# Editing an antibody against brain fatty acid-binding protein

Brain fatty acid-binding protein is a small carrier of fatty acids inside cells. The site considered here spans a helical region and neighbouring loops, and the binder is an antibody Fv.

The target sequence: MVEAFCATWKLTNSQNFDEYMKALGVGFATRQVGNVTKPTVIISQEGDKVVIRTLSTFKNTEISFQLGEEFDETTADDRNCKSVVSLDGDKLVHIQKWDGKETNFVREIKDGKMVMTLTFGDVVAVRHYEKA

The starting heavy and light chains: VH: EVQLVQSGAEVKKPGSSVKVSCKASGYTFTSYFMHWVRQAPGQGLEWIGEIVPKLGTTNYNQKFKDRATLTVDKSTSTAYMELSSLRSEDTAVYYCARSSFSAKRGDSLDIWGQGTLVTVSS VL: DIQMTQSPSSVSASVGDRVTITCKASQGIGNFLAWYQQKPGKSPKLLIYAAGNLESGVPSRFSDSGSGTDFTLTISSLQPEDFATYFCQQYESSPMTFGGGTKVEIK

Co-folded model of the target and the binder:
């Protein structure tokens, strides 16, 4: 259920995120900011919508959506996506589509921690979050 | 209109320093990178470094790391490049240029200042 | 540092000619390449980003091709305003590096 993801999460570990960003087309300058930024992610329910806020010293983003319904998303790296967030068992699956391309984020709760797996083509990154 | 307007030409002696300004207008200064690039007479372009105005963090070409200092004043939307221990081979036009945080555009330099000629001669 | 080798250093051409400029990276840079036009006494102007994407307001006679290490800028039918120097630039890794330039001159 989505309630398991509803918390304030702080990034604690990141693996292969540089290669993920590079595969998306992010240049070296922007990747350096991404590699050192440790965002706080706040996931909540607000009425019939789920809200994900990503807060950092560099940039804040917010998305608000109903599970399973397509919405417009502008990403931190300025992609304009058609996105869907849905539950697949215990996994919160976020799909972004733009310019004929697709990337996805799979969020899972493991031992009270949130593990986010980011996939673009054959490039896979993993980011670990803990409750603040 | 998006603009980068630089300070005027400078004539300097070897061993001195120069500080070039770059005032941004027409866009949110803290939402873009600022880069500095120079061009010696009749030569190609050479990247000096970059600054993230929002954070104040910098990344320098190793060639300039010991002599170049990039700073910003967010309140005036102005970037600065200081180059110390000037030599005659530092004679060049110095440009500021911005890039976005865009996967689509990458770190391409979409807006350039008009350039500042710095002449180093005894 | 990734070296960008640009050729030719100059080309003499007439209005209406097809002009081809090459840029070779010393190692793979994917599509992290941009092209710039510079007229005498002026700052560079972005033409193409991410290898193949035309900047807004740039005429369609400008195009590029290539990926990895070998890139080409093509001007399909040269116009009077296209006589300038052209530079390639990689932004795959630090430091950014530029080609040595190609001057396109009136024949």
């Amino acid at each position: 259920m989505v309630e398991a993801f509803c918390a304030t999460w702080k990034l604690t570990n990141s693996q292969n995120f540089d290669e993920y960003m590079k595969a998306l087309g992010v240049g070296f300058a922007t990747r350096q900011v991404g590699n050192v930024t440790k965002p706080t992610v706040i996931i909540s329910q607000e009425g019939d919508k789920v809200v994900i806020r990503t807060l950092s010293t560099f940039k804040n983003t917010e998305i608000s959506f109903q599970l399973g319904e397509e919405f417009d998303e502008t990403t931190a790296d300025d992609r304009n996506c058609k996105s869907v967030v849905s539950l697949d068992g215990d996994k919160l699956v976020h799909i972004q589509k733009w310019d004929g391309k697709e990337t996805n984020f799979v969020r899972e709760i493991k031992d009270g921690k949130m593990v986010m797996t980011l996939t673009f083509g054959d490039v896979v990154a993993v980011r670990h979050y803990e409750k603040a | 209109e998006v603009q980068l307007v630089q300070s005027g030409a400078e004539v300097k002696k070897p061993g001195s320093s120069v500080k070039v300004s770059c005032k941004a207008s027409g866009y949110t200064f803290t939402s873009y990178f600022m880069h500095w690039v120079r061009q010696a007479p009749g030569q190609g372009l050479e990247w000096i470094g970059e600054i993230v105005p929002k954070l104040g963090t910098t990344n320098y070409n190793q060639k300039f790391k010991d002599r170049a200092t990039l700073t910003v004043d967010k309140s005036t939307s102005t970037a600065y490049m200081e180059l110390s221990s000037l030599r005659s081979e530092d004679t060049a036009v110095y440009y500021c240029a911005r890039s976005s945080f865009s996967a689509k555009r990458g770190d391409s330099l979409d807006i350039w200042g008009q350039g500042t000629l710095v002449t180093v001669s005894s | 540092d990734i070296q960008m080798t640009q050729s030719p250093s100059s080309v003499s051409a007439s209005v209406g000619d097809r002009v081809t400029i090459t840029c070779k990276a010393s190692q793979g840079i994917g599509n992290f390449l941009a092209w710039y036009q510079q007229k005498p006494g002026k700052s560079p102007k972005l033409l193409i980003y991410a290898a193949g994407n035309l900047e807004s307001g740039v005429p369609s006679r400008f195009s590029d091709s290539g990926s990895g290490t070998d890139f080409t800028l093509t001007i399909s039918s040269l116009q009077p305003e296209d006589f300038a120097t052209y530079f390639c630039q990689q932004y795959e890794s630090s430091p950014m590096t530029f080609g040595g330039g190609t001057k396109v001159e009136i024949k």

All structures and outcomes here are computed, and none has been checked by measurement. Numbering is sequential along each chain. Antibody residues are marked heavy or light, and all others belong to the target. Each candidate edits the baseline, the best design so far, and an edit is carried forward only if it improves on it.

## Heavy A103M

What verdict would you give heavy A103M? Unfavourable; predicted binding goes down. In CDR-H3, alanine rests against target D77 and R79 and shares a backbone hydrogen bond with D77. Methionine keeps these contacts and adds L24, G25, V26 and W98, so the extra reach may come with crowding.

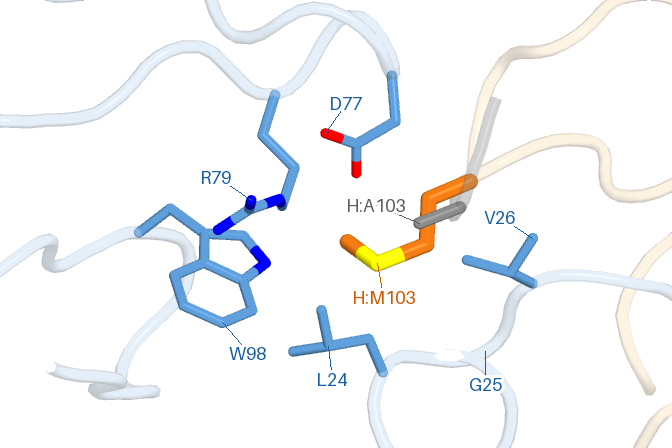
Heavy A103M, old side chain gray and new orange, with target L24, G25, V26, D77, R79 and W98 in blue. Dashes in these pictures mark polar contacts in a single prediction; some don't hold up in repeat predictions, and the text doesn't count them.

## Heavy A103D

Heavy A103D and the baseline bind about equally: true or false? False; the candidate is predicted to bind far worse. Aspartate keeps the backbone bond and forms a salt bridge with target R79, but lies near the negative D77. Repulsion probably outweighs the new attraction.

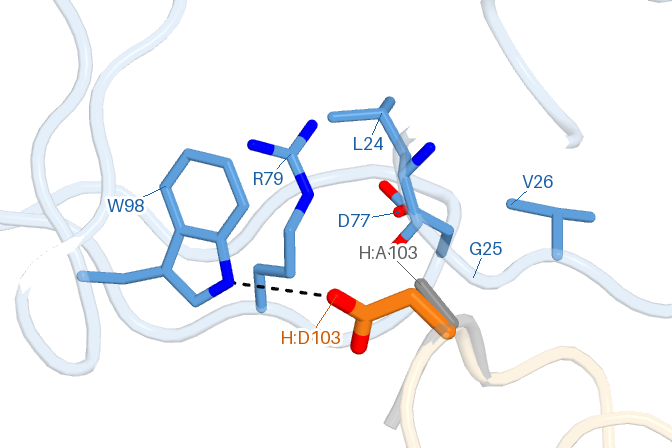
Heavy A103D with target residues including D77 and R79.

## Heavy F101N

Does heavy F101N damage binding? It doesn't; modelled binding is stable. Asparagine touches target T30 and F58 as phenylalanine does, suggesting that this CDR-H3 position can manage without a ring. With no gain, the baseline keeps phenylalanine.

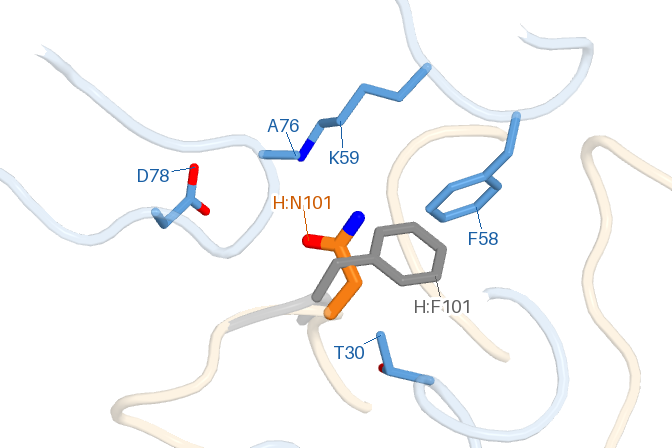
Heavy F101N with target T30, F58, K59, A76 and D78.

## Heavy D107L

How would you judge heavy D107L? Unfavourably; computed binding falls. This CDR-H3 aspartate hydrogen-bonds to target T30 and the backbone of F28 and A29, at the start of a helix. Leucine's side chain cannot make such bonds, and it lies against F28, A29 and Q32 with the antibody in a different pose.

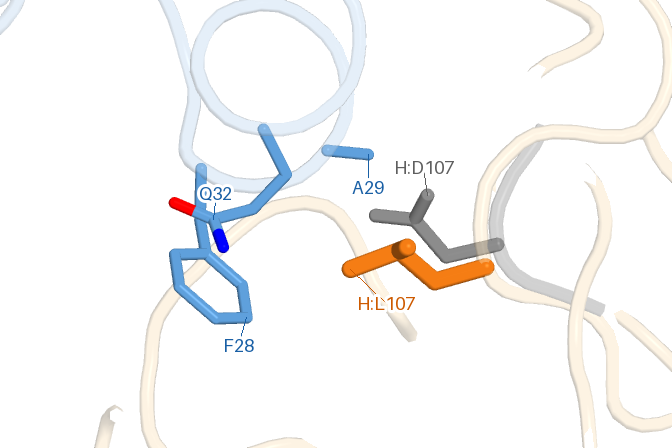
Heavy D107L with target F28, A29 and Q32, the old binder laid onto the new pose.

## Heavy G106R

Is it true that heavy G106R binds about as well as the baseline? No; predicted binding is far weaker. The CDR-H3 glycine only grazes target G25 and G27. Arginine hydrogen-bonds to the G25 backbone but brings positive charge near target K101, while heavy A103 loses contact with R79. Repulsion is a plausible cause.

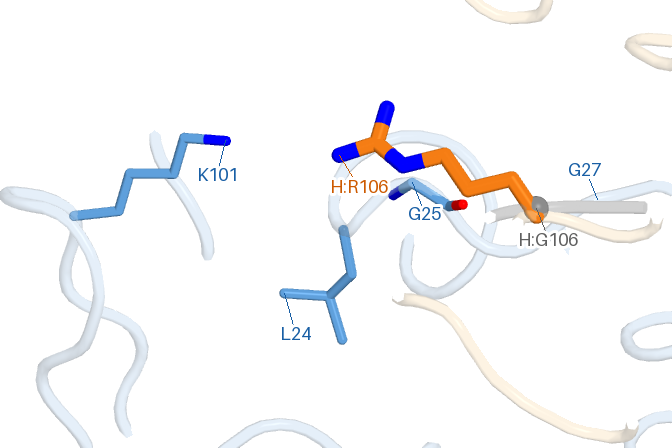
Heavy G106R with target L24, G25, G27 and K101.

## Heavy A103W

Does heavy A103W harm binding? It does; modelled binding suffers. Tryptophan keeps target R79 and reaches G25, V26 and W98, but gives up alanine's contact and backbone bond with D77. Its bulk seems to unseat this part of the loop.

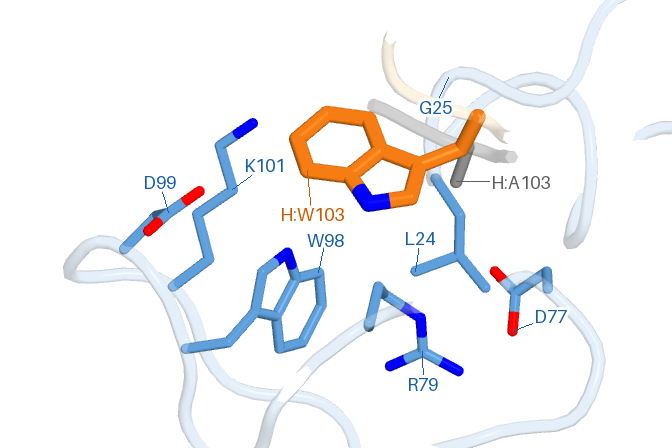
Heavy A103W with target residues including G25, D77, R79 and W98.

## Heavy K54W

What is your verdict on heavy K54W? Unfavourable; expected binding drops. The CDR-H2 lysine lies against target F58 and hydrogen-bonds to its backbone. Tryptophan still touches F58 but bonds to the T57 backbone instead. A flexible side chain may fit this target loop better.

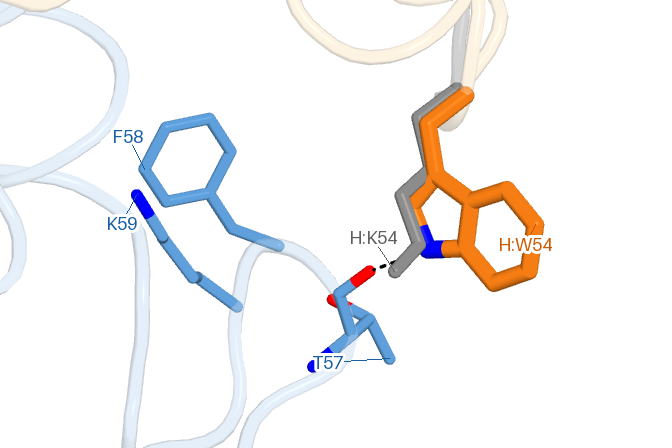
Heavy K54W with target T57, F58 and K59.

## Light G30S

Light G30S and the baseline bind about equally: true or false? False; the candidate is predicted to bind better. Neither residue at this CDR-L1 position holds a lasting contact with the target, and nearby light F32 loses its contacts with target V26 and G27. The contacts do not explain the gain. Light G30S joins the baseline.

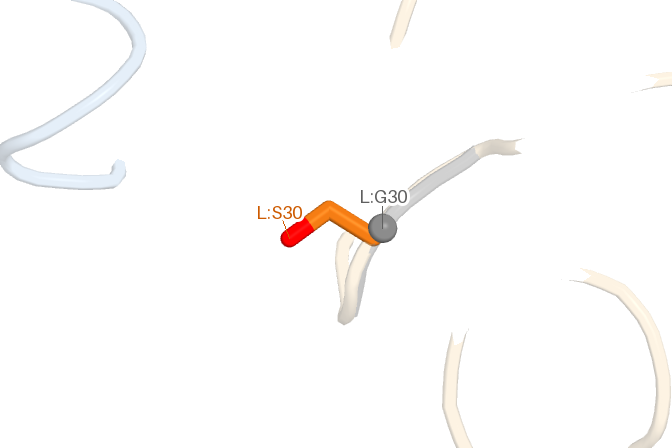
Light G30S, with no target residue close enough to be drawn.

## Heavy F101L

Would heavy F101L damage binding? It would; computed binding suffers. In the new baseline, phenylalanine touches target T30, F58, K59 and A76. Leucine retains only F58, and heavy D107 loses its hydrogen bond to T30. Since the tolerated asparagine keeps T30, that contact may matter more than hydrophobicity.

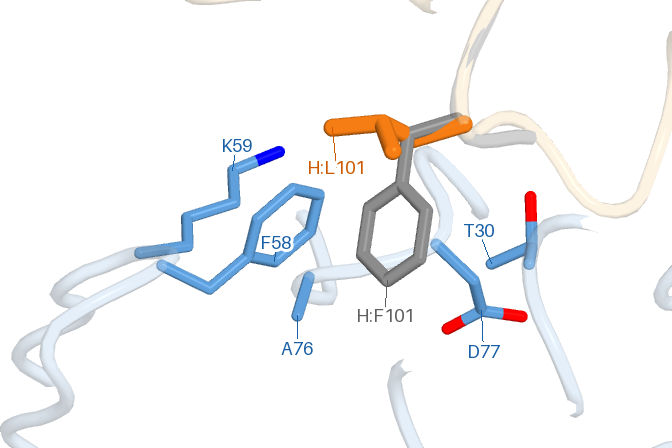
Heavy F101L with target T30, F58, K59, A76 and D77.

## Heavy A103L

How would you rate heavy A103L? Unfavourably; predicted binding declines. Leucine preserves alanine's contacts with target D77 and R79, including the backbone bond, and adds L24, G25 and V26. As with methionine, the space may be too tight for the added bulk.

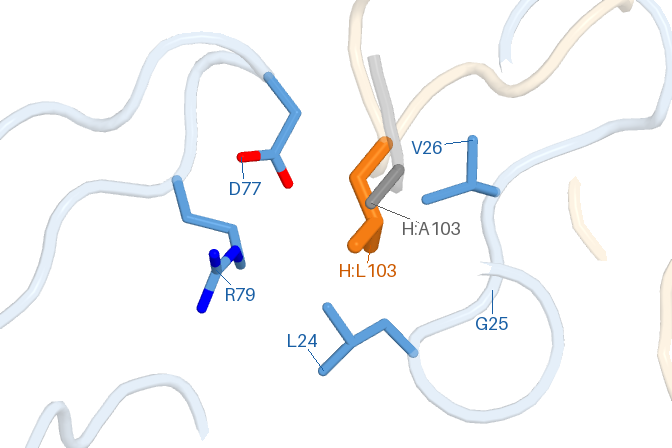
Heavy A103L with target L24, G25, V26, D77 and R79.

## Heavy A103F

Is heavy A103F roughly a match for the baseline? No; its modelled binding is far worse. Phenylalanine keeps target R79 and the D77 backbone bond and reaches W98, but no longer nestles against D77. A rigid ring probably fits poorly, though the contacts leave unclear why it costs more than tryptophan.

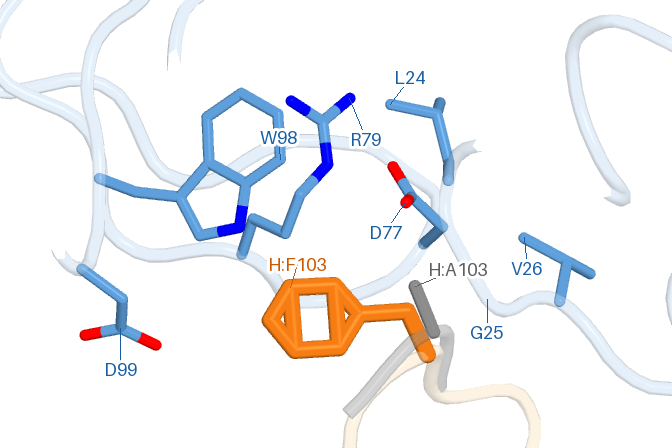
Heavy A103F with target residues including D77, R79 and W98.

## Heavy H35I

Does heavy H35I hurt binding? It doesn't; predicted binding holds steady. The CDR-H1 histidine only brushes target A29, and isoleucine makes no consistent contact, so little seems to be at stake. The baseline keeps histidine.

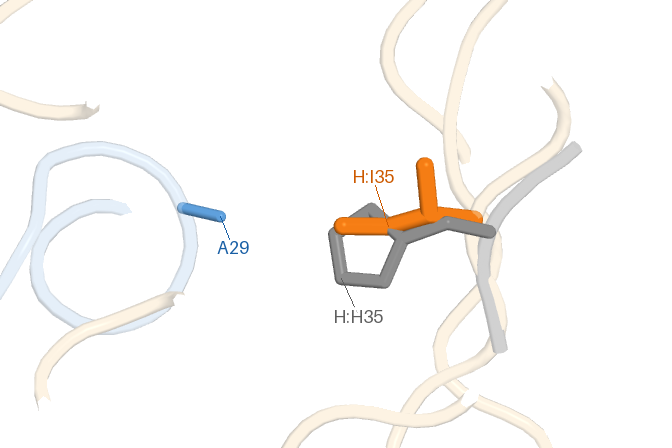
Heavy H35I with target A29.

## Heavy S102D

What verdict fits heavy S102D? Strongly unfavourable; computed binding drops steeply. The CDR-H3 serine skims target D77 and D78, whereas aspartate presses against D78, like charge against like. Repulsion may spread strain through the interface, since heavy D107 loses its hydrogen bond to T30 and light Y91 its backbone bond with F28.

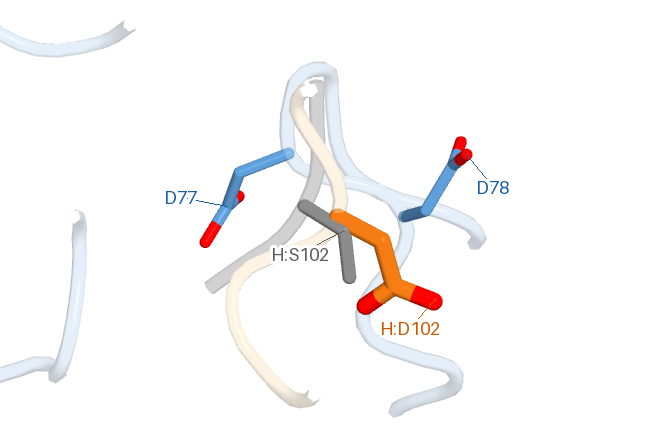
Heavy S102D with target D77 and D78.

## Heavy L55F

Heavy L55F leaves binding about the same: true or false? False; the candidate is expected to bind worse. Both side chains touch target T57 and F58, but with phenylalanine the CDR-H2 neighbours heavy V52 and heavy K54 stop packing against F58. The ring may crowd them out.

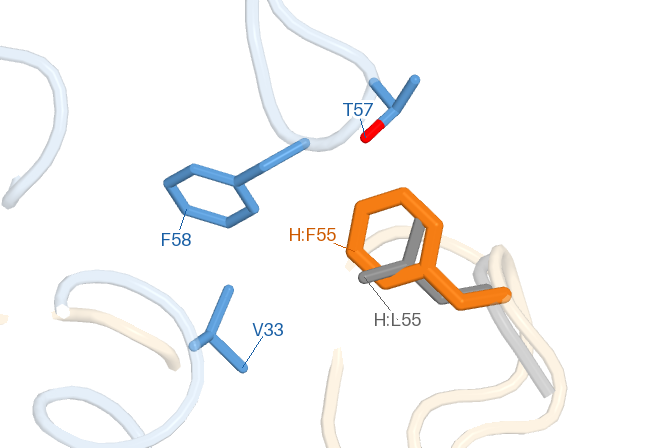
Heavy L55F with target V33, T57 and F58.

## Light F32Y

Does light F32Y impair binding? It does; modelled binding weakens. Tyrosine keeps phenylalanine's contacts with target K22 and G25 and adds a hydrogen bond to the K22 backbone. However, light Y91 loses its backbone bond with F28, which may be the more valuable one.

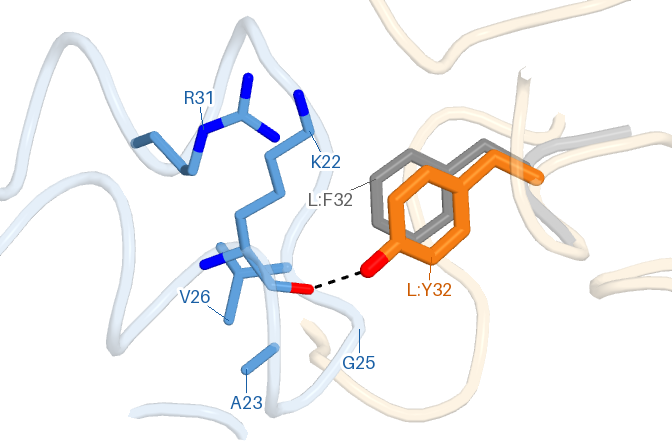
Light F32Y with target K22, A23, G25, V26 and R31.

## Heavy E50D

How would you judge heavy E50D? Favourably; predicted binding goes up. The CDR-H2 glutamate sits against target A29, while the shorter aspartate only grazes F28 and A29. Light F32 also regains V26 and G27. Drawing a charge back from nonpolar side chains may be what helps. Heavy E50D joins the baseline.

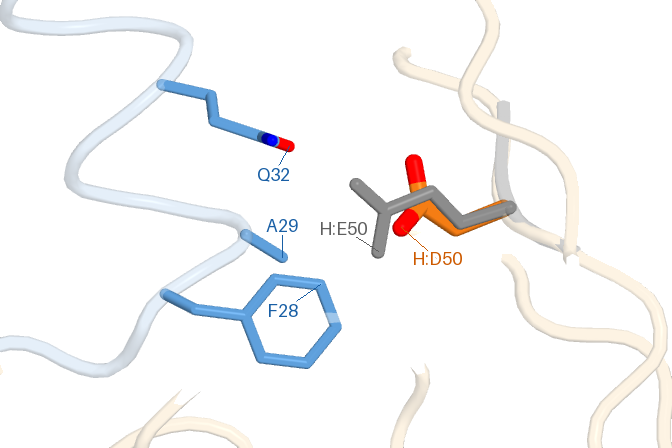
Heavy E50D with target F28, A29 and Q32.

## Heavy D107F

Do heavy D107F and the baseline bind about equally? No; the candidate is predicted to bind far worse. Phenylalanine touches target F28, A29 and Q32 but forfeits aspartate's hydrogen bonds. The pose shifts, and heavy K54 lets go of F58. Together with the leucine result, this suggests that aspartate anchors the antibody.

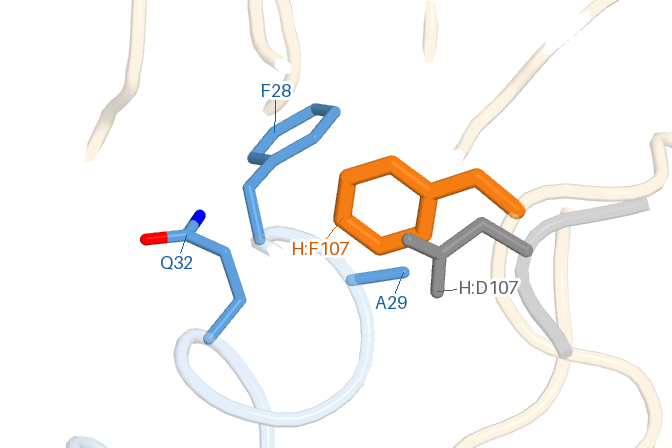
Heavy D107F with target F28, A29 and Q32, the old binder laid onto the new pose.

## What this target wants from a binder

The best design carries light G30S and heavy E50D. It is predicted to bind better than the start, and its interface is modelled with confidence.

Its sequences: VH: EVQLVQSGAEVKKPGSSVKVSCKASGYTFTSYFMHWVRQAPGQGLEWIGDIVPKLGTTNYNQKFKDRATLTVDKSTSTAYMELSSLRSEDTAVYYCARSSFSAKRGDSLDIWGQGTLVTVSS VL: DIQMTQSPSSVSASVGDRVTITCKASQGISNFLAWYQQKPGKSPKLLIYAAGNLESGVPSRFSDSGSGTDFTLTISSLQPEDFATYFCQQYESSPMTFGGGTKVEIK

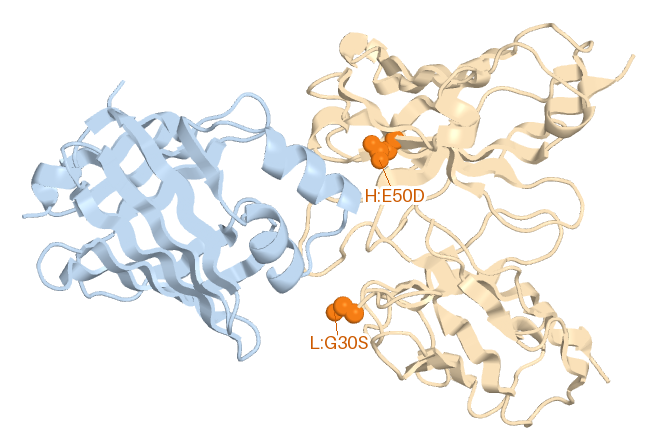
The final complex, target pale blue and binder pale orange, with the side chains changed by light G30S and heavy E50D as orange spheres.

The predictions favour an aspartate at heavy 107, hydrogen-bonded to target F28, A29 and T30, where the exposed backbone at a helix start suits a negative charge. Hydrophobic replacements fare poorly. Around this anchor, heavy W47, light S94 and light M96 flank F28, light Y91 bonds to its backbone, and light E92 pairs with K22, although no candidate tests these positions.

Near target F58, the predictions prefer heavy K54 and heavy L55 to the aromatic replacements tried, while heavy 101 accepts phenylalanine or asparagine, both of which reach T30. They also favour alanine at heavy 103, the shorter acid at heavy 50, phenylalanine over tyrosine at light 32 and, for unclear reasons, serine at light 30.

They weigh against bulk at heavy 103, acids facing target D77 and D78, and arginine near target K101. On this surface, extra contacts alone are a poor guide to predicted binding.